The target is a YafQ family toxin from a type II toxin-antitoxin system of Pseudomonas, and the binder is a nanobody.

Target sequence: MAKKPPKQAQNESPDPKRAALPRRVDYTAEFGKSWERHNRAGRSDMKAMREVMTMIWMGQPLPPSYRDHELRGEWEGTRECHVGGDFLLIYQATEREVVFVDLGTHSELFR

Starting nanobody, the first template: QVQLQESGGGSVQAGGSLKLSCAASGRSPIINYMGWFRQAPGQDREFVATITYSGSTEYADSVKGRFTISRDNAKNTGYLQMNSLKPEDTAVYYCAAGYGRRTTDEDLYDYWGQGTQVTVSS

Co-folded model of the target and the binder:
């Protein structure tokens, strides 16, 4: 079964010469199920998904091509970005934390 | 991470009322949905009620008309008003929370409280 990307260590010693620590990462149960489904089906670019997730987890701004934006209503507090084609990533982020909420196609996420 | 703390449980006679609270804390962003589940001795945990950030609700058939779920988004707190309580409502009540699309499936709630006992005597 495909697994979520690894979390970063949370207890690294503070050292003023080290790079800033990445965000603490968490994943929903639904994210894990969607990851497994898309990874097993083999039709979605999971490498690109891992790359976008790494940028988000490291606190790097996403290039404009990802069309990163807020969602509203029932999805209040989440953001959506376009990994490629009809392949989307849904997440919440603060300065210190990210929760990967779900991934999939528009029809899977917003039916 | 989200930490959930239930309160308001206790003992009451049949026909009485109780209001449970679920306070969410931590550095997590907005919780998209909150729910209540319960487990009586010797039984599987069962869904009771759920509410979205915008206030849309769903209830188990066994509690419709007697229980009301609500939330205060500013306080990050959910509530379960339980009226017309029956002995069969006796259980440990668990608050749960999640992100994304609301569900009644307990396996998809990622954060759970420790539970609060509700006991309804005849």
């Amino acid at each position: 079964m495909a697994k979520k990307p690894p979390k970063q260590a949370q207890n690294e010693s503070p050292d003023p010469k080290r790079a800033a620590l990445p965000r603490r990462v968490d994943y929903t149960a639904e994210f894990g199920k969607s990851w497994e489904r898309h990874n097993r089906a083999g039709r979605s670019d999971m490498k690109a998904m891992r790359e976008v997730m790494t940028m988000i987890w490291m606190g790097q701004p996403l290039p404009p091509s990802y069309r990163d934006h807020e969602l509203r209503g029932e999805w209040e507090g989440t953001r959506e970005c376009h990994v490629g084609g009809d392949f989307l990533l849904i997440y919440q982020a603060t300065e210190r934390e990210v929760v990967f909420v779900d991934l999939g196609t528009h029809s899977e996420l917003f039916r | 991470q989200v930490q959930l703390q239930e309160s308001g449980g206790g003992s009451v006679q049949a026909g009485g009322s109780l209001k449970l609270s679920c306070a969410a804390s931590g550095r997590s962003p907005i919780i998209n949905y909150m729910g209540w589940f319960r487990q009586a001795p010797g039984q599987d945990r069962e869904f009771v009620a759920t509410i979205t950030y915008s206030g849309s609700t769903e209830y188990a058939d066994s509690v419709k008309g007697r229980f009301t779920i609500s939330r205060d988004n500013a306080k990050n707190t959910g509530y379960l008003q339980m009226n017309s309580l029956k002995p069969e409502d006796t259980a440990v009540y668990y608050c749960a929370a999640g992100y994304g699309r609301r569900t009644t499936d307990e396996d998809l709630y990622d954060y759970w409280g420790q539970g609060t006992q509700v006991t309804v005597s005849s």

Everything I say here about structure or binding was computed, and nothing was measured at the bench. Residues are numbered sequentially along each chain as shown.

The first mutant carried Ile30→Val/Ser54→Val, one mutation in CDR1 and one in CDR2. The predicted outcome of Ile30→Val/Ser54→Val was a gain in binding to the target. Val30 kept what Ile30 had: packing on the target's Glu76 and Gly77, and a hydrogen bond from its own backbone to Gln92. At position 54, the serine's hydrogen bond to the target's Glu74 gave way to packing on Gly73 and Glu74. Perhaps a small apolar side chain suited that spot better than a polar one, but the two mutations came together, so neither can claim the gain. Both went into the template.

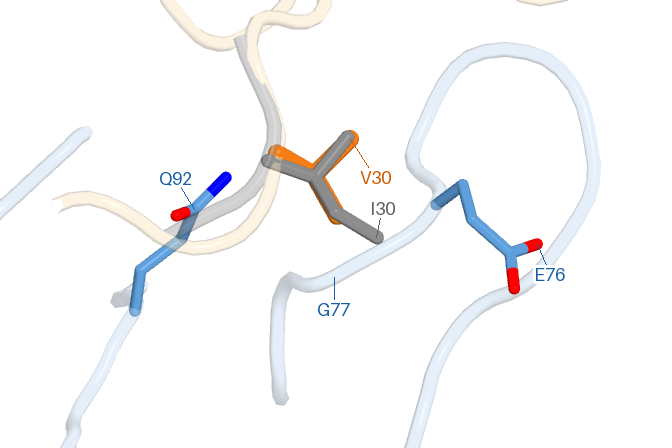
Close-up of Ile30→Val, with the old side chain in gray, the new one in orange and the target's Glu76, Gly77 and Gln92 in blue. Here and below, any dashes link polar atoms that lie close in one sampled model; the text goes by what most predictions agree on, which may be fewer bonds.

Next came Asp107→Leu, in the long CDR3 loop. Probably, Asp107→Leu left the binder holding the target more tightly, by the same kind of prediction. The contacts gave little to go on. Asp107 had only grazed the target's Ala29, and Leu107 did no more than that. The mutation swapped a charged side chain for an apolar one at the edge of the interface, and the modelled contacts don't say why that should have helped. The new template carried Leu107.

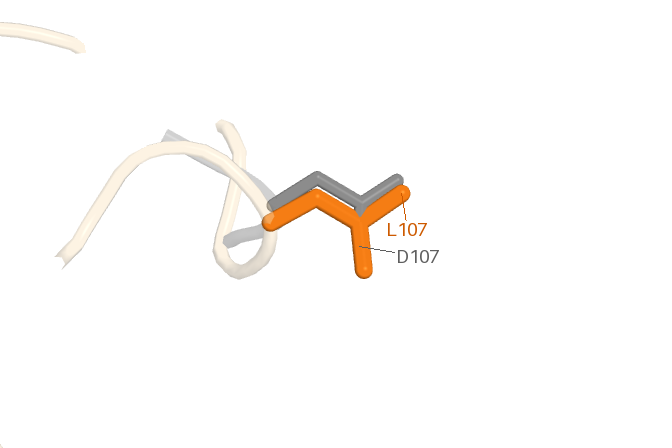
Close-up of Asp107→Leu, where no target residue lies close enough to be drawn.

The third mutant was Gly100→Met/Asp110→Trp, both in CDR3. Next to the template, the Gly100→Met/Asp110→Trp variant was predicted to bind the target far worse. In the template, Gly100 lay lightly against the target's Glu74, Trp75 and Val101, while Asp110 packed on Thr28 and its side chain hydrogen-bonded to the backbone of Ala29. Neither new side chain could be placed with confidence. Two small residues had become two large ones, and crowding may be the reason, though the pair can't be separated here. The template stayed as it was.

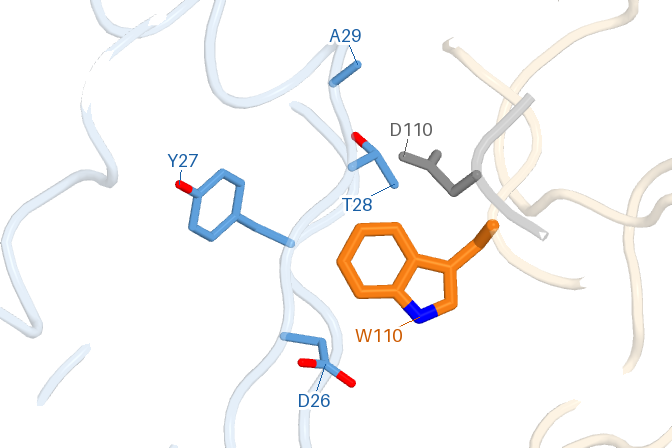
Close-up of Asp110→Trp, with the target's Asp26, Tyr27, Thr28 and Ala29.

Then we moved to CDR2, with Tyr53→Arg. The predicted outcome of Tyr53→Arg was a large loss of binding to the target. Tyr53 had packed on the target's Glu76, and Arg53 hardly reached it. Val30 also lost its packing on Glu76, and the backbone of the binder's Gln1 lost a hydrogen bond to Glu97. You might have expected a positive charge to do well beside a glutamate, but no salt bridge appeared in the model. The likelier reading is that the tyrosine's broad aromatic surface was missed. The mutation was dropped.

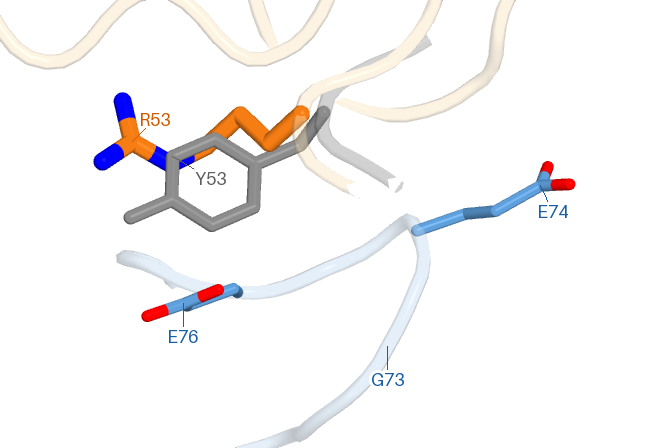
Close-up of Tyr53→Arg, with the target's Gly73, Glu74 and Glu76.

Back in CDR1, the next mutant was Asn32→Phe. Probably, Asn32→Phe left the binder gripping the target much less tightly, according to the prediction. Asn32 was a busy residue in the template: its side chain hydrogen-bonded to the backbone of the target's Glu74 and Glu76, and also to Gln92. Phe32 had no dependable position in the model. A phenylalanine side chain can't form those ordinary hydrogen bonds, and that is the probable reason for the loss. Asn32 remained in the template.

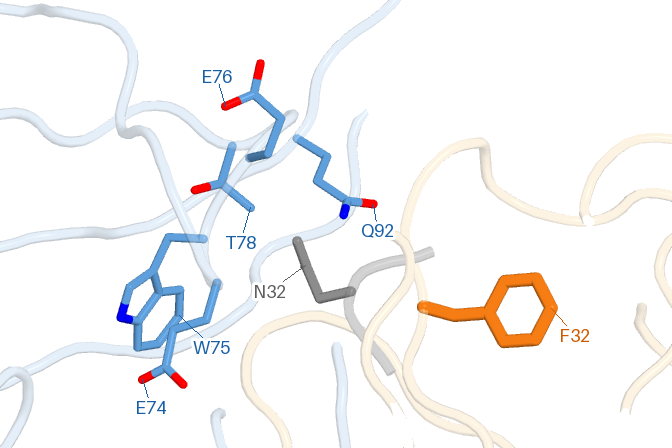
Close-up of Asn32→Phe, with the target's Glu74, Trp75, Glu76, Thr78 and Gln92.

Asp110→Tyr was a single mutation at a CDR3 position we had already visited. Next to the template, the Asp110→Tyr variant was predicted to bind the target far worse. Tyr110 still packed on the target's Thr28, and it picked up packing and a hydrogen bond with Asp26. What went missing was Asp110's bond to the backbone of Ala29. Over in CDR1, Asn32 also lost its hydrogen bonds to the Glu74 backbone and to Gln92. One bond gained apparently didn't pay for those lost. As with tryptophan, a small acid had been replaced by a bulky aromatic. Asp110 stayed.

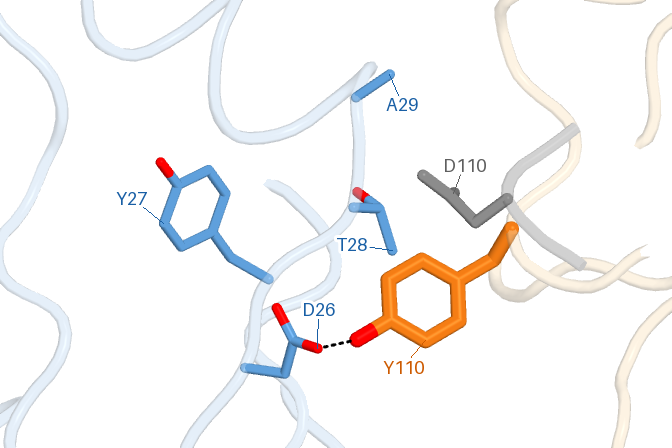
Close-up of Asp110→Tyr, with the target's Asp26, Tyr27, Thr28 and Ala29.

The next mutant joined CDR1 and CDR3: Pro29→Ala/Gly100→Pro. The predicted outcome of Pro29→Ala/Gly100→Pro was a large loss of binding to the target. Pro29 had packed on the target's Gln92 and Thr94, while the smaller Ala29 of the binder held no steady contact. Pro100 did pack on Trp75 and Val101, but nearby Arg101 lost its packing on Trp75 and its hydrogen bond to the backbone of Leu109. Arg27 even gained a salt bridge with Glu97, evidently not enough to compensate. Lost apolar surface at position 29 may have contributed, but we can't divide the blame. Neither mutation was kept.

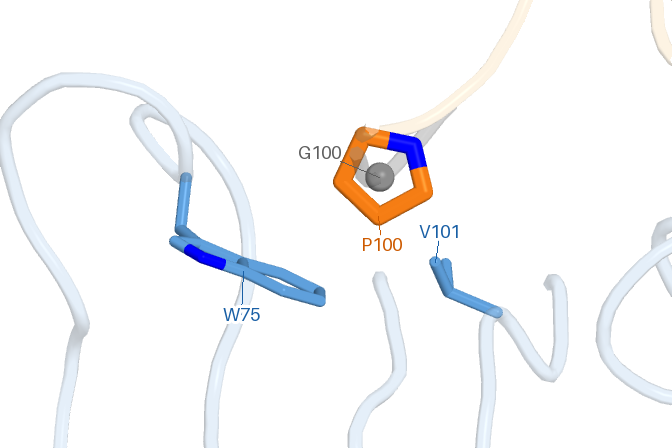
Close-up of Gly100→Pro, with the target's Trp75 and Val101.

Val54→Ile was about as gentle as a mutation gets, one extra carbon in CDR2. Probably, Val54→Ile left the binder holding the target less tightly, a plain predicted loss rather than a collapse. Ile54 packed on the same two target residues as Val54, Gly73 and Glu74. The one listed loss was far from the mutation, the hydrogen bond from Gln1's backbone to Glu97. The extra bulk may have fitted slightly less well, but the contacts don't settle it. Valine stayed in the template.

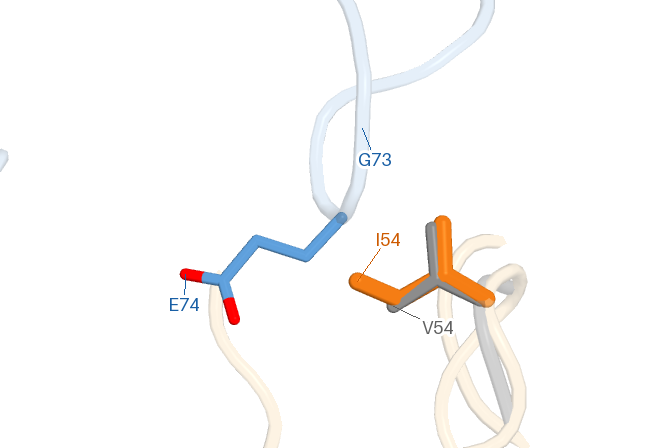
Close-up of Val54→Ile, with the target's Gly73 and Glu74.

Still in CDR2, we had Thr52→Ser/Val54→Arg. Next to the template, the Thr52→Ser/Val54→Arg variant was predicted to bind the target about equally well. Thr52 had packed on the target's Glu74, and Ser52 hydrogen-bonded to it instead. Arg54 kept the packing on Gly73 and Glu74 and added a hydrogen bond from its backbone to Glu74. Tyr53 gained contacts with Glu74 too. An arginine's positive charge is at least compatible with a glutamate neighbour, so position 54 may not demand an apolar residue. With no predicted advantage, the pair wasn't carried forward.

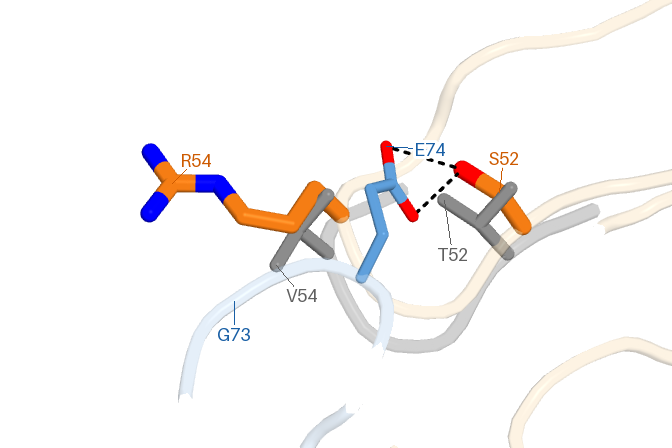
Close-up of Thr52→Ser/Val54→Arg, with the target's Gly73 and Glu74.

Arg27→Lys/Tyr99→Ser paired a CDR1 mutation with one in CDR3. The predicted outcome of Arg27→Lys/Tyr99→Ser was a large loss of binding to the target. Arg27 sat near the target's Arg96, like charge facing like, and lysine would keep that positive charge. Tyr99 was the more embedded of the two, packed on Thr28, Gln92, Val99 and Val101. Neither replacement had a trustworthy placement. Serine offers much less surface to cover those valines, which is a plausible cause, though the lysine was never tested alone. The template was unchanged.

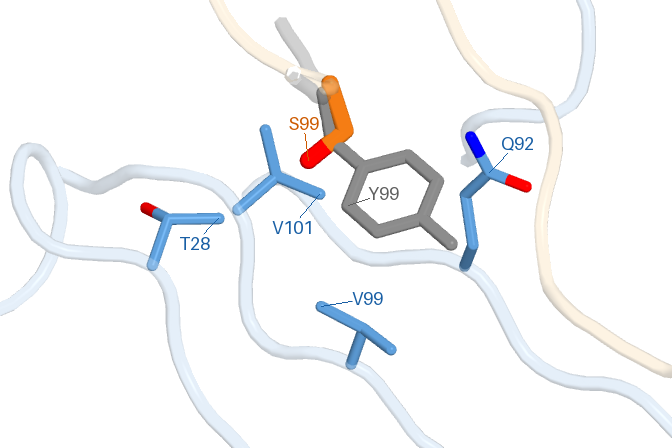
Close-up of Tyr99→Ser, the variant laid onto the earlier design's pose, with the target's Thr28, Gln92, Val99 and Val101.

Leu108→Phe came next, again in CDR3. Probably, Leu108→Phe left the binder holding the target far less tightly, as the prediction had it. Yet the contacts looked healthy. Leu108 had packed on the target's Ala29 and Glu30, and Phe108 packed on both and on Lys33 as well. So the contact list doesn't explain the loss. A larger, stiffer ring may have cost something in fit that such a list can't show, but that is a guess. Leucine was retained.

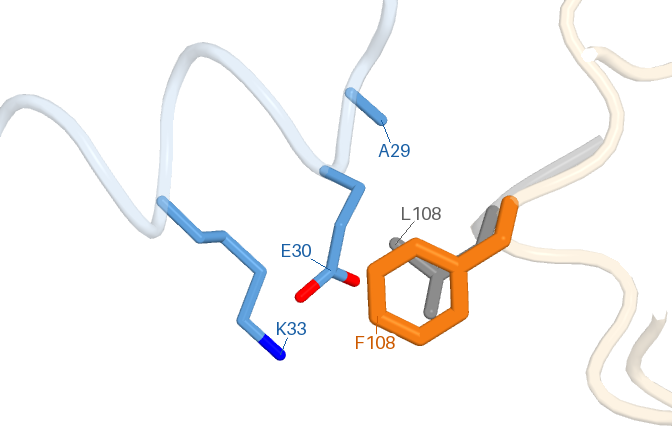
Close-up of Leu108→Phe, with the target's Ala29, Glu30 and Lys33.

We then returned to CDR2 with Tyr53→His. Next to the template, the Tyr53→His variant was predicted to bind the target far worse. His53 still packed on the target's Glu76, just as Tyr53 had. Gln1's backbone lost its hydrogen bond to Glu97, and Arg101 moved away from the like-charged Arg111, which ought to have been no hardship. Histidine is aromatic, but smaller and more polar than tyrosine, so being a ring was evidently not sufficient here. Tyr53 held its place in the template.

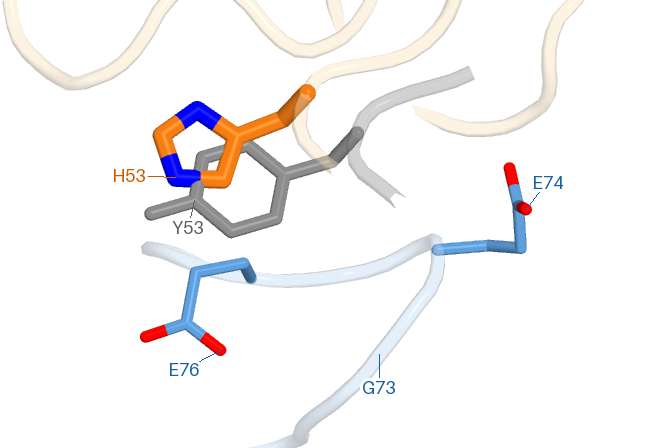
Close-up of Tyr53→His, with the target's Gly73, Glu74 and Glu76.

The next mutant, Tyr99→Ile, revisited the CDR3 tyrosine on its own. The predicted outcome of Tyr99→Ile was no real change in binding to the target. Ile99 kept packing on the target's Gln92 and Val101, but gave up Thr28 and Val99. Around it, Asn32 lost its hydrogen bond to Gln92 and gained packing on Trp75, while Gln1's backbone bond to Glu97 disappeared. Isoleucine is greasy enough to sit against valine, which may be why the aromatic ring could be spared. As a tie, it left the template with Tyr99.

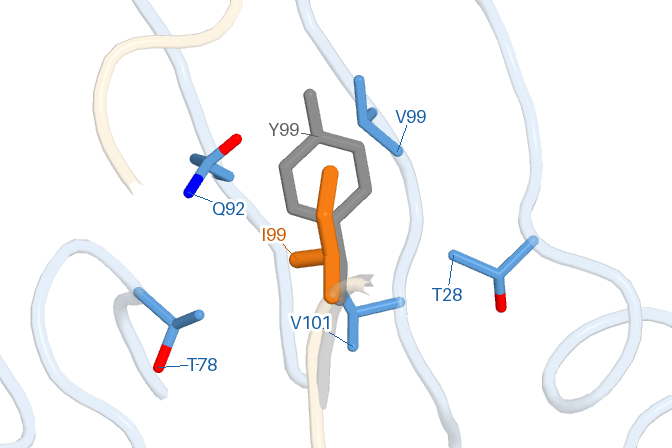
Close-up of Tyr99→Ile, with the target's Thr28, Thr78, Gln92, Val99 and Val101.

Then Tyr53→Ser, in CDR2. Probably, Tyr53→Ser left the binder holding the target much less tightly, again a prediction. The tyrosine's packing on the target's Glu76 had no reliable replacement, because Ser53 couldn't be positioned with confidence. Serine is small and polar, and it takes away nearly all the surface that tyrosine offered. Arginine, histidine and serine had now all failed here in the predictions, which fits a need for tyrosine's large ring. The template kept it.

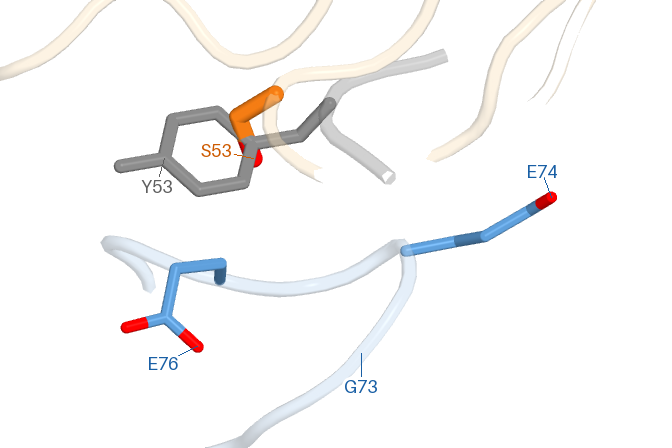
Close-up of Tyr53→Ser, with the target's Gly73, Glu74 and Glu76.

Val30→Thr exchanged one small branched side chain in CDR1 for another. Next to the template, the Val30→Thr variant was predicted to bind the target equally well, or nearly so. Thr30 still packed on the target's Glu76, though no longer on Gly77. The hydrogen bond to Gln92 survived, as it comes from residue 30's backbone. Gln1 gained a hydrogen bond to Asp26. The similar size of the two side chains probably explains the tie. Val30 stayed in the template.

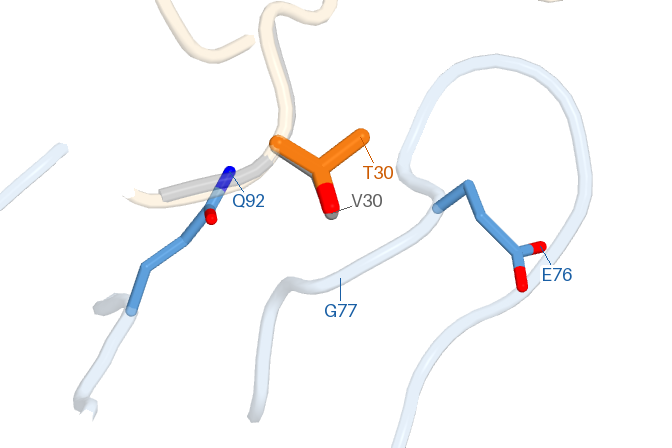
Close-up of Val30→Thr, with the target's Glu76, Gly77 and Gln92.

Asn32→Pro/Thr52→Ser touched CDR1 and CDR2 together. The predicted outcome of Asn32→Pro/Thr52→Ser was a large loss of binding to the target. Neither new residue had a confident placement. Asn32's hydrogen bonds to the Glu74 and Glu76 backbone and to Gln92 were at stake, and proline's side chain can't make them. Thr52→Ser had been tolerated earlier alongside Val54→Arg, so suspicion falls on the proline, without proof. The template was left alone.

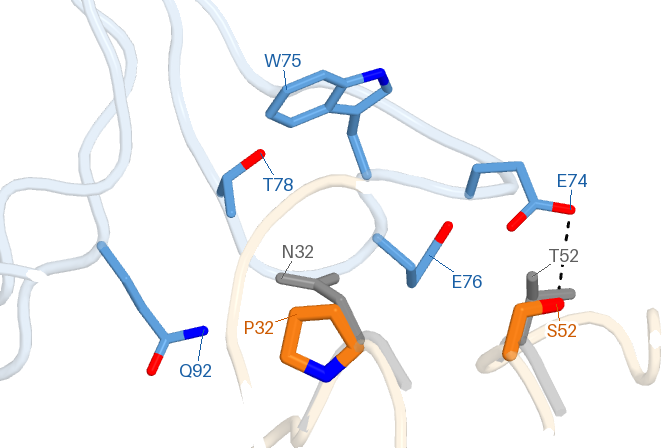
Close-up of Asn32→Pro/Thr52→Ser, with the target's Glu74, Trp75, Glu76, Thr78 and Gln92.

Pro29→Phe put a large aromatic into CDR1. Probably, Pro29→Phe left the binder holding the target more tightly, in the prediction. Pro29 had packed on the target's Gln92 and Thr94. Phe29 covered those and also Ala93, Glu97, Val98 and Val99. Arg27 gained a salt bridge with Glu97, while Gln1's backbone lost its hydrogen bond to that same residue. The larger apolar surface is the likeliest source of the gain. This mutation was carried forward.

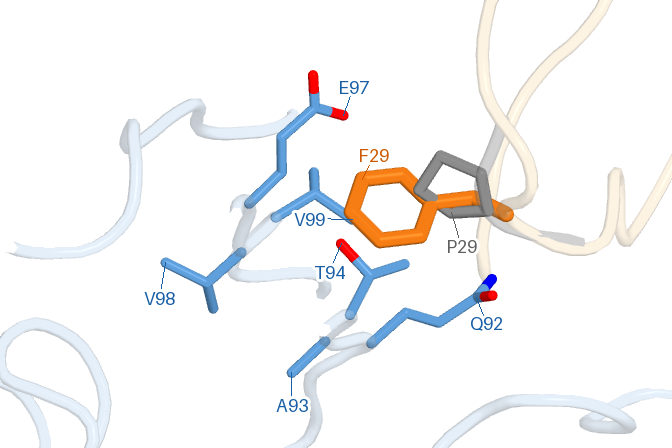
Close-up of Pro29→Phe, with the target's Gln92, Ala93, Thr94, Glu97, Val98 and Val99.

That mutant was the best design overall, predicted to bind far better than the starting nanobody. It combined Pro29→Phe, Ile30→Val, Ser54→Val and Asp107→Leu.

Final nanobody: QVQLQESGGGSVQAGGSLKLSCAASGRSFVINYMGWFRQAPGQDREFVATITYVGSTEYADSVKGRFTISRDNAKNTGYLQMNSLKPEDTAVYYCAAGYGRRTTDELLYDYWGQGTQVTVSS

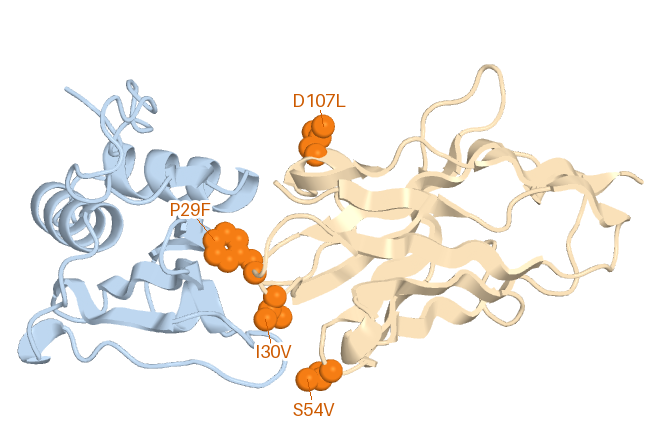
The whole final complex, with the target in pale blue, the binder in pale orange and the side chains that differ from the start shown as orange spheres.

So what does this toxin want from a binder? The predictions favor a large apolar aromatic at position 29, spread over the strand residues from Gln92 to Val99. They favor asparagine at 32, whose side chain bonds to the backbone of Glu74 and Glu76 and to Gln92. Phenylalanine failed there alone, and proline failed in a pair. Position 53 wants tyrosine against Glu76, and arginine, histidine and serine were all poor substitutes.

In CDR3, keep Asp110 for its bond to the Ala29 backbone, and avoid bulky aromatics there. Keep Leu108 too, since phenylalanine was predicted to do much worse despite good contacts. Position 99 needs apolar surface against the valines, from tyrosine or isoleucine. Serine looks risky, though it was only tried together with a change at 27.

Other positions are more forgiving. Valine or threonine serves at 30, where the backbone makes the hydrogen bond. At 54 valine is the safe choice: isoleucine was predicted to be worse, and arginine held level only alongside Ser52. Leucine at 107 was favored for reasons the contacts don't reveal. Gly100 is best left alone, as both of its replacements came in losing pairs, though neither was tested by itself.